The target is a DUF2470 domain-containing protein from Streptomyces.

Target sequence: MPTEHPVRISGPDDAPPETAAIRLIALLPKGWRATVLDCHDGTATLRLTVPDGLTPPAVDRTLDDILANPVLRGWTKA

Starting minibinder sequence: MSFEESLEEFKEKAPLVYHTIMRFLEWHFGKIMKKKENGEELTEDDKKEIKNDMKKLEKFIERVLDQLLN

Here is the predicted structure of the unmutated complex.
């Protein structure tokens, strides 16, 4: 019963979205899966597959914690 | 599976993943080459960023390959 969760992030003009996607996916908790749907115009669009038992707010809190990591400074949910 | 074999799998089966990896690498190599052109040395922070990002690339590839193969 894993669920899919779309994520779109945007960053500064000179920051490649491909780098942000790789950094974000590497920081995901164990058991989370991800795919890259699109990277262009300073925006990365991802699809996460999260384990059962997580509510959408819990997923959002986890993503907010990951985006607070210094390596993703300047990247926010779009 | 070797890095070259992984790239061939990505190029055929997941072209967005392939291009994401190639753009990531181009960004890092481009910064190195720009510093070389300017006569600059890589700082310790530059080296740490590159090293940490290569570890993140390995983890990214591991996750995506698992999805493609299973």

The structures and binding effects described here, however plausible, are computed predictions rather than measurements.

## Round 1: K56A

K56, on helix 3 of the binder, rests against the target's R23, A26 and L27. K56A cuts it back to a methyl group, and the predicted effect on binding is neutral.

A56 only grazes target I22, R23 and A26. Since so much side chain can go without apparent cost, the lysine's packing probably contributes little. The starting design remains the running best.

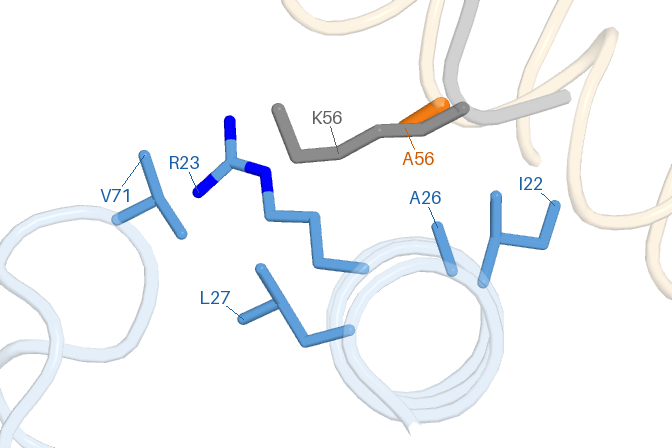
K56A beside target I22, R23, A26, L27 and V71, with the old side chain in gray, the new one in orange and target residues in blue. Throughout, dashed lines are the polar contacts of just the one model drawn; the text follows the consensus of the predictions, so the two can differ.

## Round 2: R23K

The binder has its own R23, on helix 2, which lies against target E18 and forms a salt bridge with it. The R23K variant is predicted to bind no differently from the running best.

The lysine still touches E18, but the salt bridge is gone. Either that bridge is worth little or a nearby positive charge serves about as well. The arginine stays.

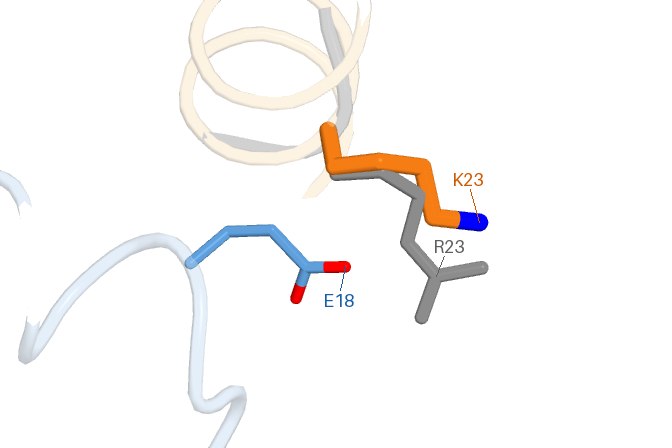
The binder's R23K substitution beside target E18.

## Round 3: F24L

F24L replaces a helix 2 ring that sits against T19 and I22 on the target's helix. The variant is expected to lose a great deal of affinity.

No reliable bound arrangement emerges, so there are no new contacts to inspect. Leucine is also hydrophobic, but its shorter, forked side chain may lack the reach or shape this surface needs. The substitution is dropped.

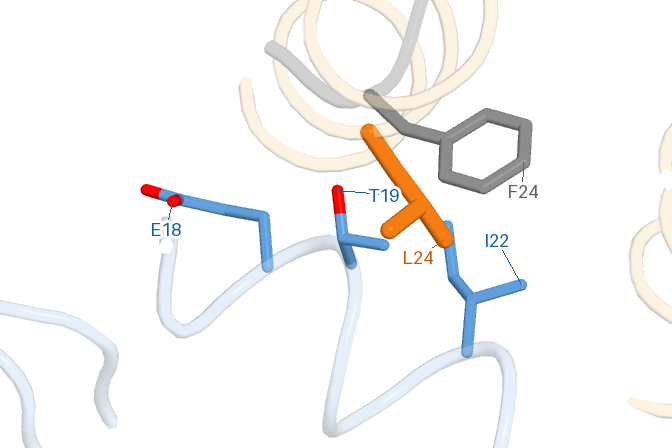
F24L overlaid on the earlier design's pose, with target E18, T19 and I22.

## Round 4: K56Y

The K56Y variant is built from the running best, putting an aromatic ring where lysine meets target R23, A26 and L27. As modelled, it is neither the stronger nor the weaker binder.

Y56 keeps contact with target R23 and A26 and exchanges L27 for the loop residue V71. With alanine and tyrosine faring alike, size seems to matter little here. K56 is retained.

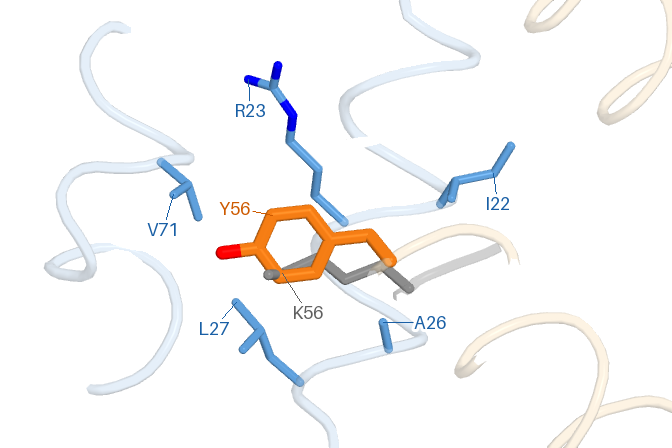
K56Y with target I22, R23, A26, L27 and V71.

## Round 5: F24M

F24M puts a flexible, sulfur-containing chain in place of the ring touching target T19 and I22. With this substitution, the complex is predicted to form more readily.

M24 has the same partners, so the contacts alone do not explain the gain. Methionine is unbranched and longer than leucine, and may settle against the target helix in a way leucine cannot. The F24M variant becomes the running best.

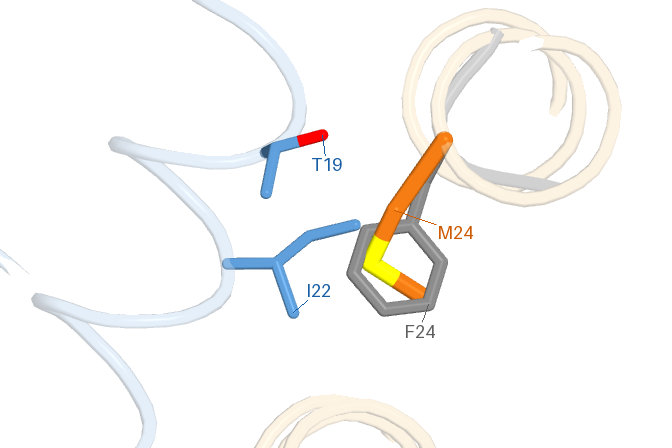
F24M with target T19 and I22.

## Round 6: K56E

K56E reverses the charge of the binder residue lying against target R23, A26 and L27. The computed verdict on binding is strongly unfavorable.

E56 holds on to A26 alone. Elsewhere, binder W27 loses target T19, and binder F60 loses target V36. Because alanine and tyrosine are tolerated, the added negative charge is a likelier cause than the missing lysine. It sits about a helical turn from binder D53 and may disturb that residue's pairing with target R23. The running best is unchanged.

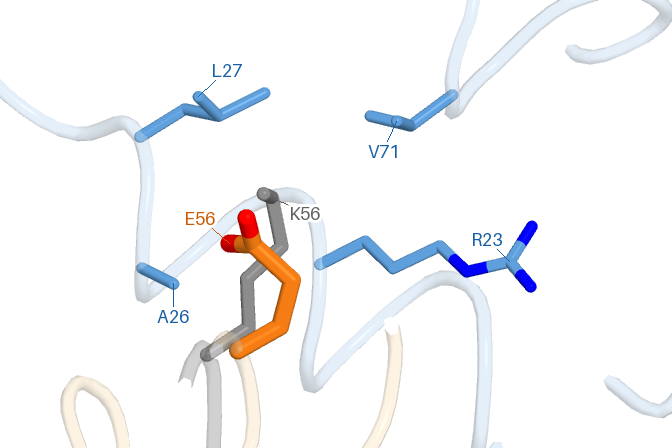
K56E with target R23, A26, L27 and V71.

## Round 7: R63Y

Binder R63, on helix 3, leans on target I25 and L28 and hydrogen-bonds to the backbone of I25, L28 and P29. The R63Y variant is predicted to be a much weaker binder than the running best.

Y63 instead contacts target R33 and bonds to the backbone of A34, while binder K56 and K59 lose target L27 and A26, respectively. Arginine can donate hydrogen bonds to several carbonyls exposed where a helix ends, a role that tyrosine's hydroxyl probably cannot fill. R63 stays.

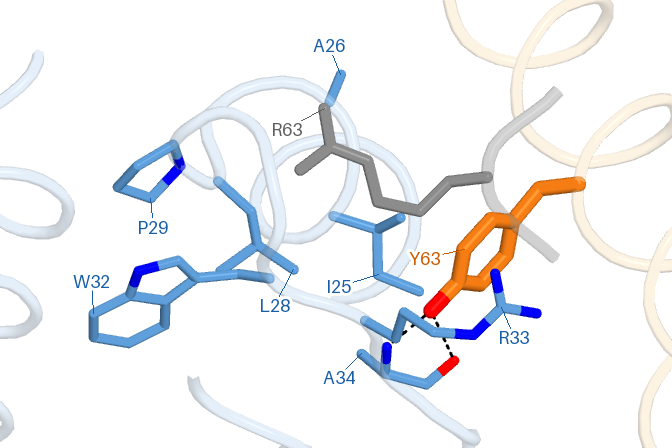
R63Y with target I25, A26, L28, P29, W32, R33 and A34.

## Round 8: F29E

F29E places an acid on binder helix 2, where the phenylalanine makes no lasting contact with the target. The variant is expected to gain substantial affinity.

E29 makes no lasting contact either, so direct interactions do not account for the result. Glutamate suits helices and solvent exposure, and it could pair with nearby binder lysines, perhaps steadying the fold. The running best now carries F24M/F29E.

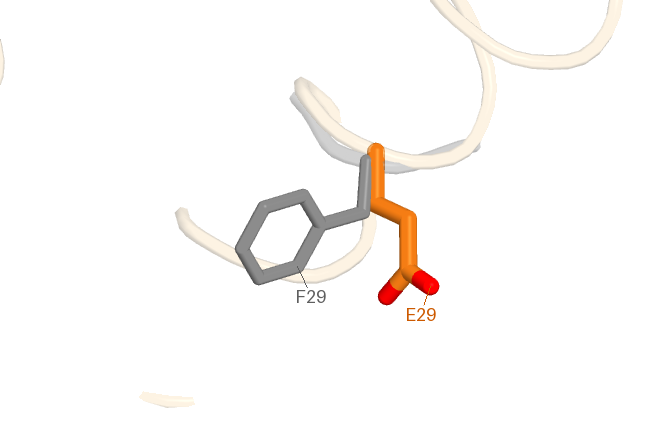
F29E, with no target residue close enough to be drawn.

## Round 9: M24F

The M24F variant is built from this new running best, restoring the ring where methionine meets target T19 and I22. Its predicted binding is neither stronger nor weaker.

F24 touches the same residues, with some rearrangement along helix 3. Binder R63 gains a hydrogen bond to the backbone of target A26. Binder D66 trades its salt bridge with target R33 for simple packing, and binder Q67 does likewise with its hydrogen bond to target A34. Methionine's earlier advantage thus seems to depend on the rest of the sequence, since it is not evident with E29 present. M24 is kept.

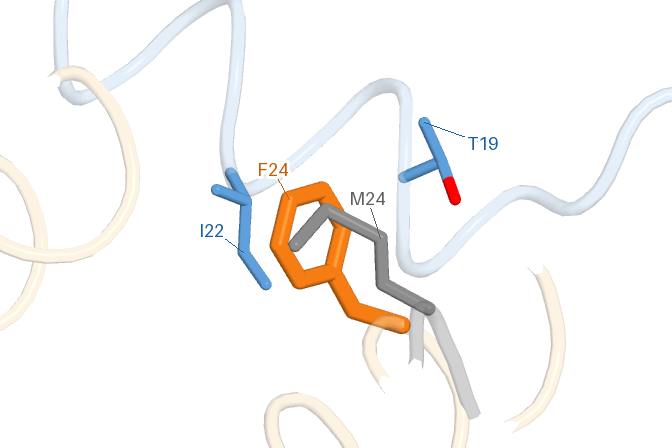
M24F with target T19 and I22.

## Round 10: D53Q

Binder D53, on helix 3, forms a salt bridge with target R23. If the binder undergoes D53Q, the complex is predicted to form far less readily.

The variant cannot be placed on the target with confidence. Glutamine is polar but uncharged and longer than aspartate, which suggests that a well-positioned negative charge matters here. Binder E49, which also pairs with target R23, apparently cannot compensate. D53 is retained.

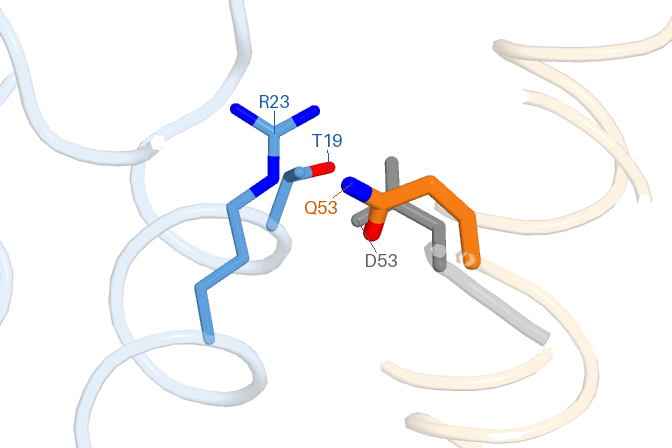
D53Q overlaid on the earlier design's pose, with target T19 and R23.

## Round 11: Q67W

Near the end of helix 3, binder Q67 touches target R33 and hydrogen-bonds to the backbone of A34 in the same strand. Q67W is evaluated for its effect on binding, and the prediction is unfavorable.

W67 lies against both residues but makes no such bond. Binder R63 also loses its bond to the backbone of target W32, and binder D66 its salt bridge with target R33. The bulky ring seems to cost more in polar interactions than it returns in packing, and it is not carried forward.

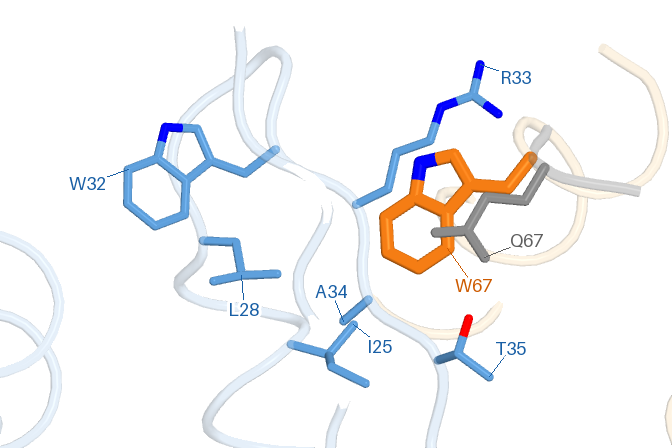
Q67W with target I25, L28, W32, R33, A34 and T35.

## Round 12: E9F

E9F introduces an aromatic ring on binder helix 1, where the glutamate has no consistent target partner. The variant is predicted to gain affinity.

F9 has no consistent partner either, leaving the gain unexplained by its contacts. One possibility is that the ring improves packing between the binder's own helices, helping to hold the binding face in shape. The running best becomes E9F/F24M/F29E.

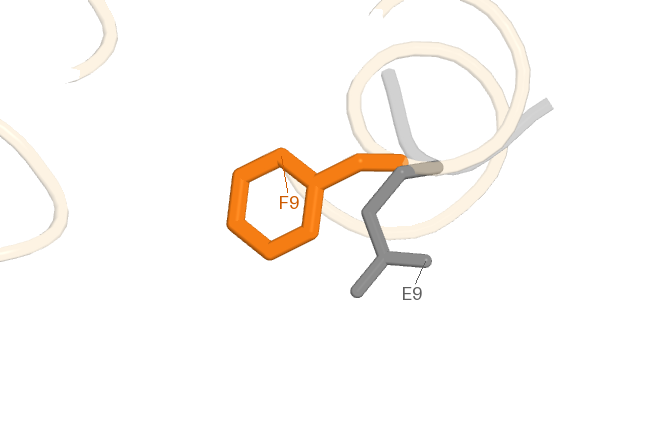
E9F, with no target residue near enough to be shown.

## Round 13: K56Y

In the current running best, binder K56 touches target A26 and L27. On this background, the K56Y variant is no different in computed binding.

Y56 again reaches target R23, A26 and V71. Meanwhile, binder W27 loses its packing against target D14 and A15 and its hydrogen bond to the D14 backbone. Those loop contacts may be dispensable, or the tyrosine may offset their loss. The lysine stays.

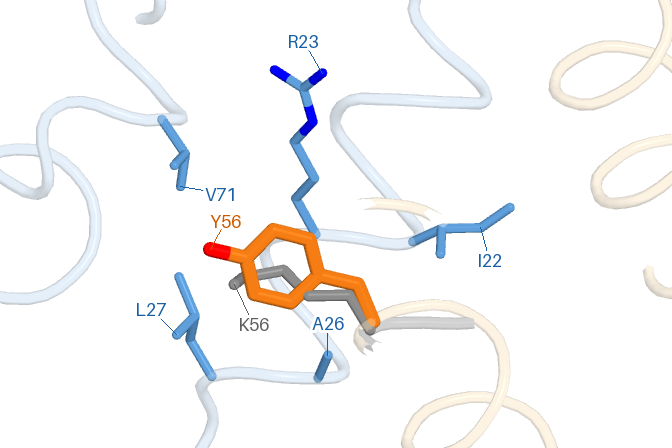
K56Y among target I22, R23, A26, L27 and V71.

## Round 14: K56A

The K56A variant is built from the same running best, removing most of the side chain that meets target A26 and L27. It is predicted to bind neither more nor less strongly.

A56 only brushes target I22, R23 and A26, and binder R23 picks up a contact with target P16. Agreement across backgrounds strengthens the inference that position 56 needs neither bulk nor positive charge. The running best is unchanged.

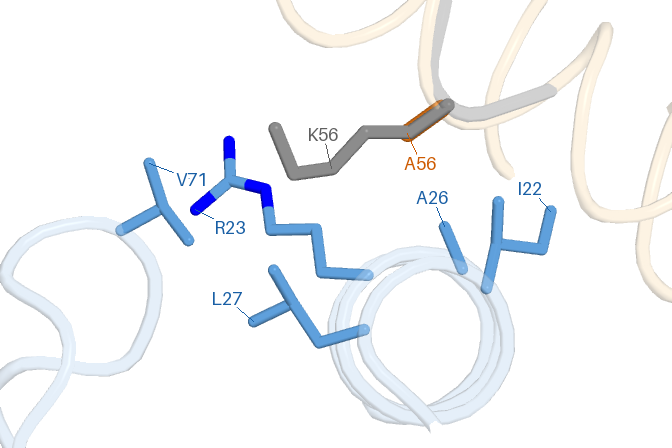
K56A among target I22, R23, A26, L27 and V71.

## Round 15: F60V

Binder F60, on helix 3, rests on the target's hydrophobic I22 and I25. If the binder undergoes F60V, the complex is expected to form about as readily.

V60 keeps both partners and adds target A26. Binder T20 gains contact with target V36, while binder W27 lets go of target D14 and A15. The interface appears able to adjust around a smaller nonpolar side chain, so the ring itself seems unnecessary. With no predicted gain, F60 is kept.

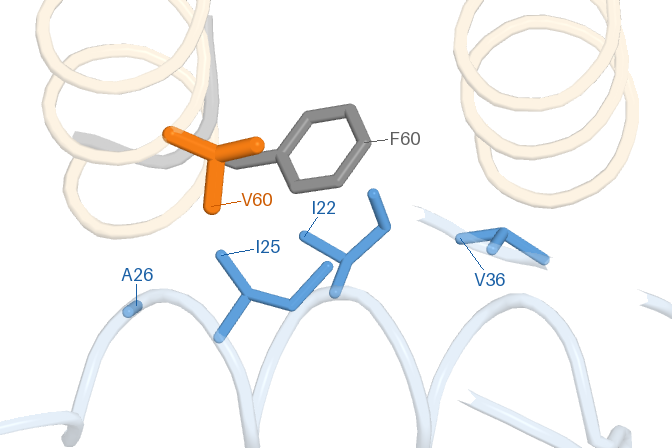
F60V with target I22, I25, A26 and V36.

## Round 16: F60R

F60R puts a long, positively charged side chain where phenylalanine covers target I22 and I25. The predicted effect on binding is strongly unfavorable.

No dependable model of the complex results. Since valine is accepted, the likely problem is burying a charged group against hydrophobic residues, which strips away its water and offers little in return. The substitution is dropped.

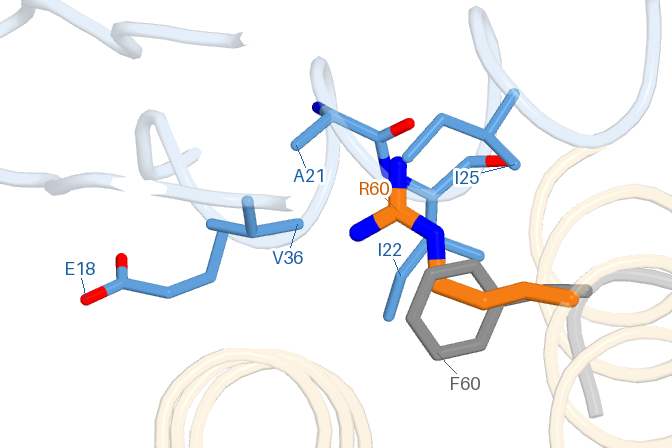
F60R overlaid on the earlier design's pose, with target E18, A21, I22, I25 and V36.

## The resulting design

The best design overall carries E9F/F24M/F29E. It ranks far above the start in predicted binding, and its interface is modelled with confidence.

Final sequence: MSFEESLEFFKEKAPLVYHTIMRMLEWHEGKIMKKKENGEELTEDDKKEIKNDMKKLEKFIERVLDQLLN

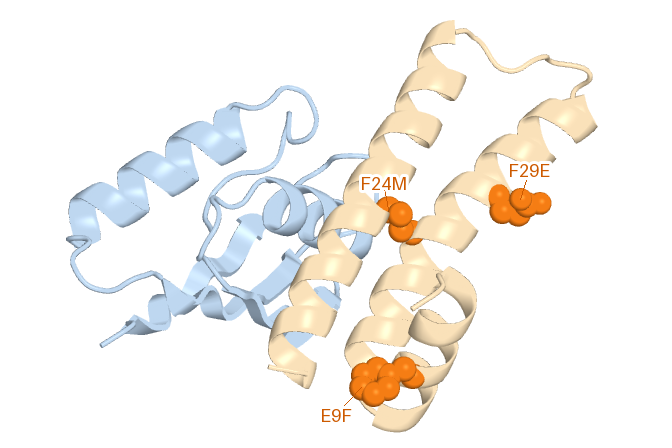
The whole final complex, with the target in pale blue, the binder in pale orange and the side chains changed by E9F/F24M/F29E as orange spheres.

The predictions favor a binder whose helices 2 and 3 present nonpolar side chains to the target surface around T19, I22 and I25. Binder position 24 suits methionine or phenylalanine, with methionine ahead in only one background, while leucine fares very poorly. Position 60 accepts phenylalanine or valine, but not arginine.

Around that patch, they favor specific polar partners: binder D53 facing target R23, binder R63 bonding to the backbone where the target helix gives way to a loop, and binder Q67 bonding to the strand at target A34. Glutamine at 53, tyrosine at 63 and tryptophan at 67 are best avoided. Binder position 56 takes lysine, alanine or tyrosine but not glutamate, and binder position 23 takes arginine or lysine. Binder L16, T20, W27, E49 and K59 also line the interface, though their preferences are untested.

Away from the contact surface, the predictions favor phenylalanine at binder position 9 and, especially, glutamate at 29, possibly because they support the fold that presents the interface.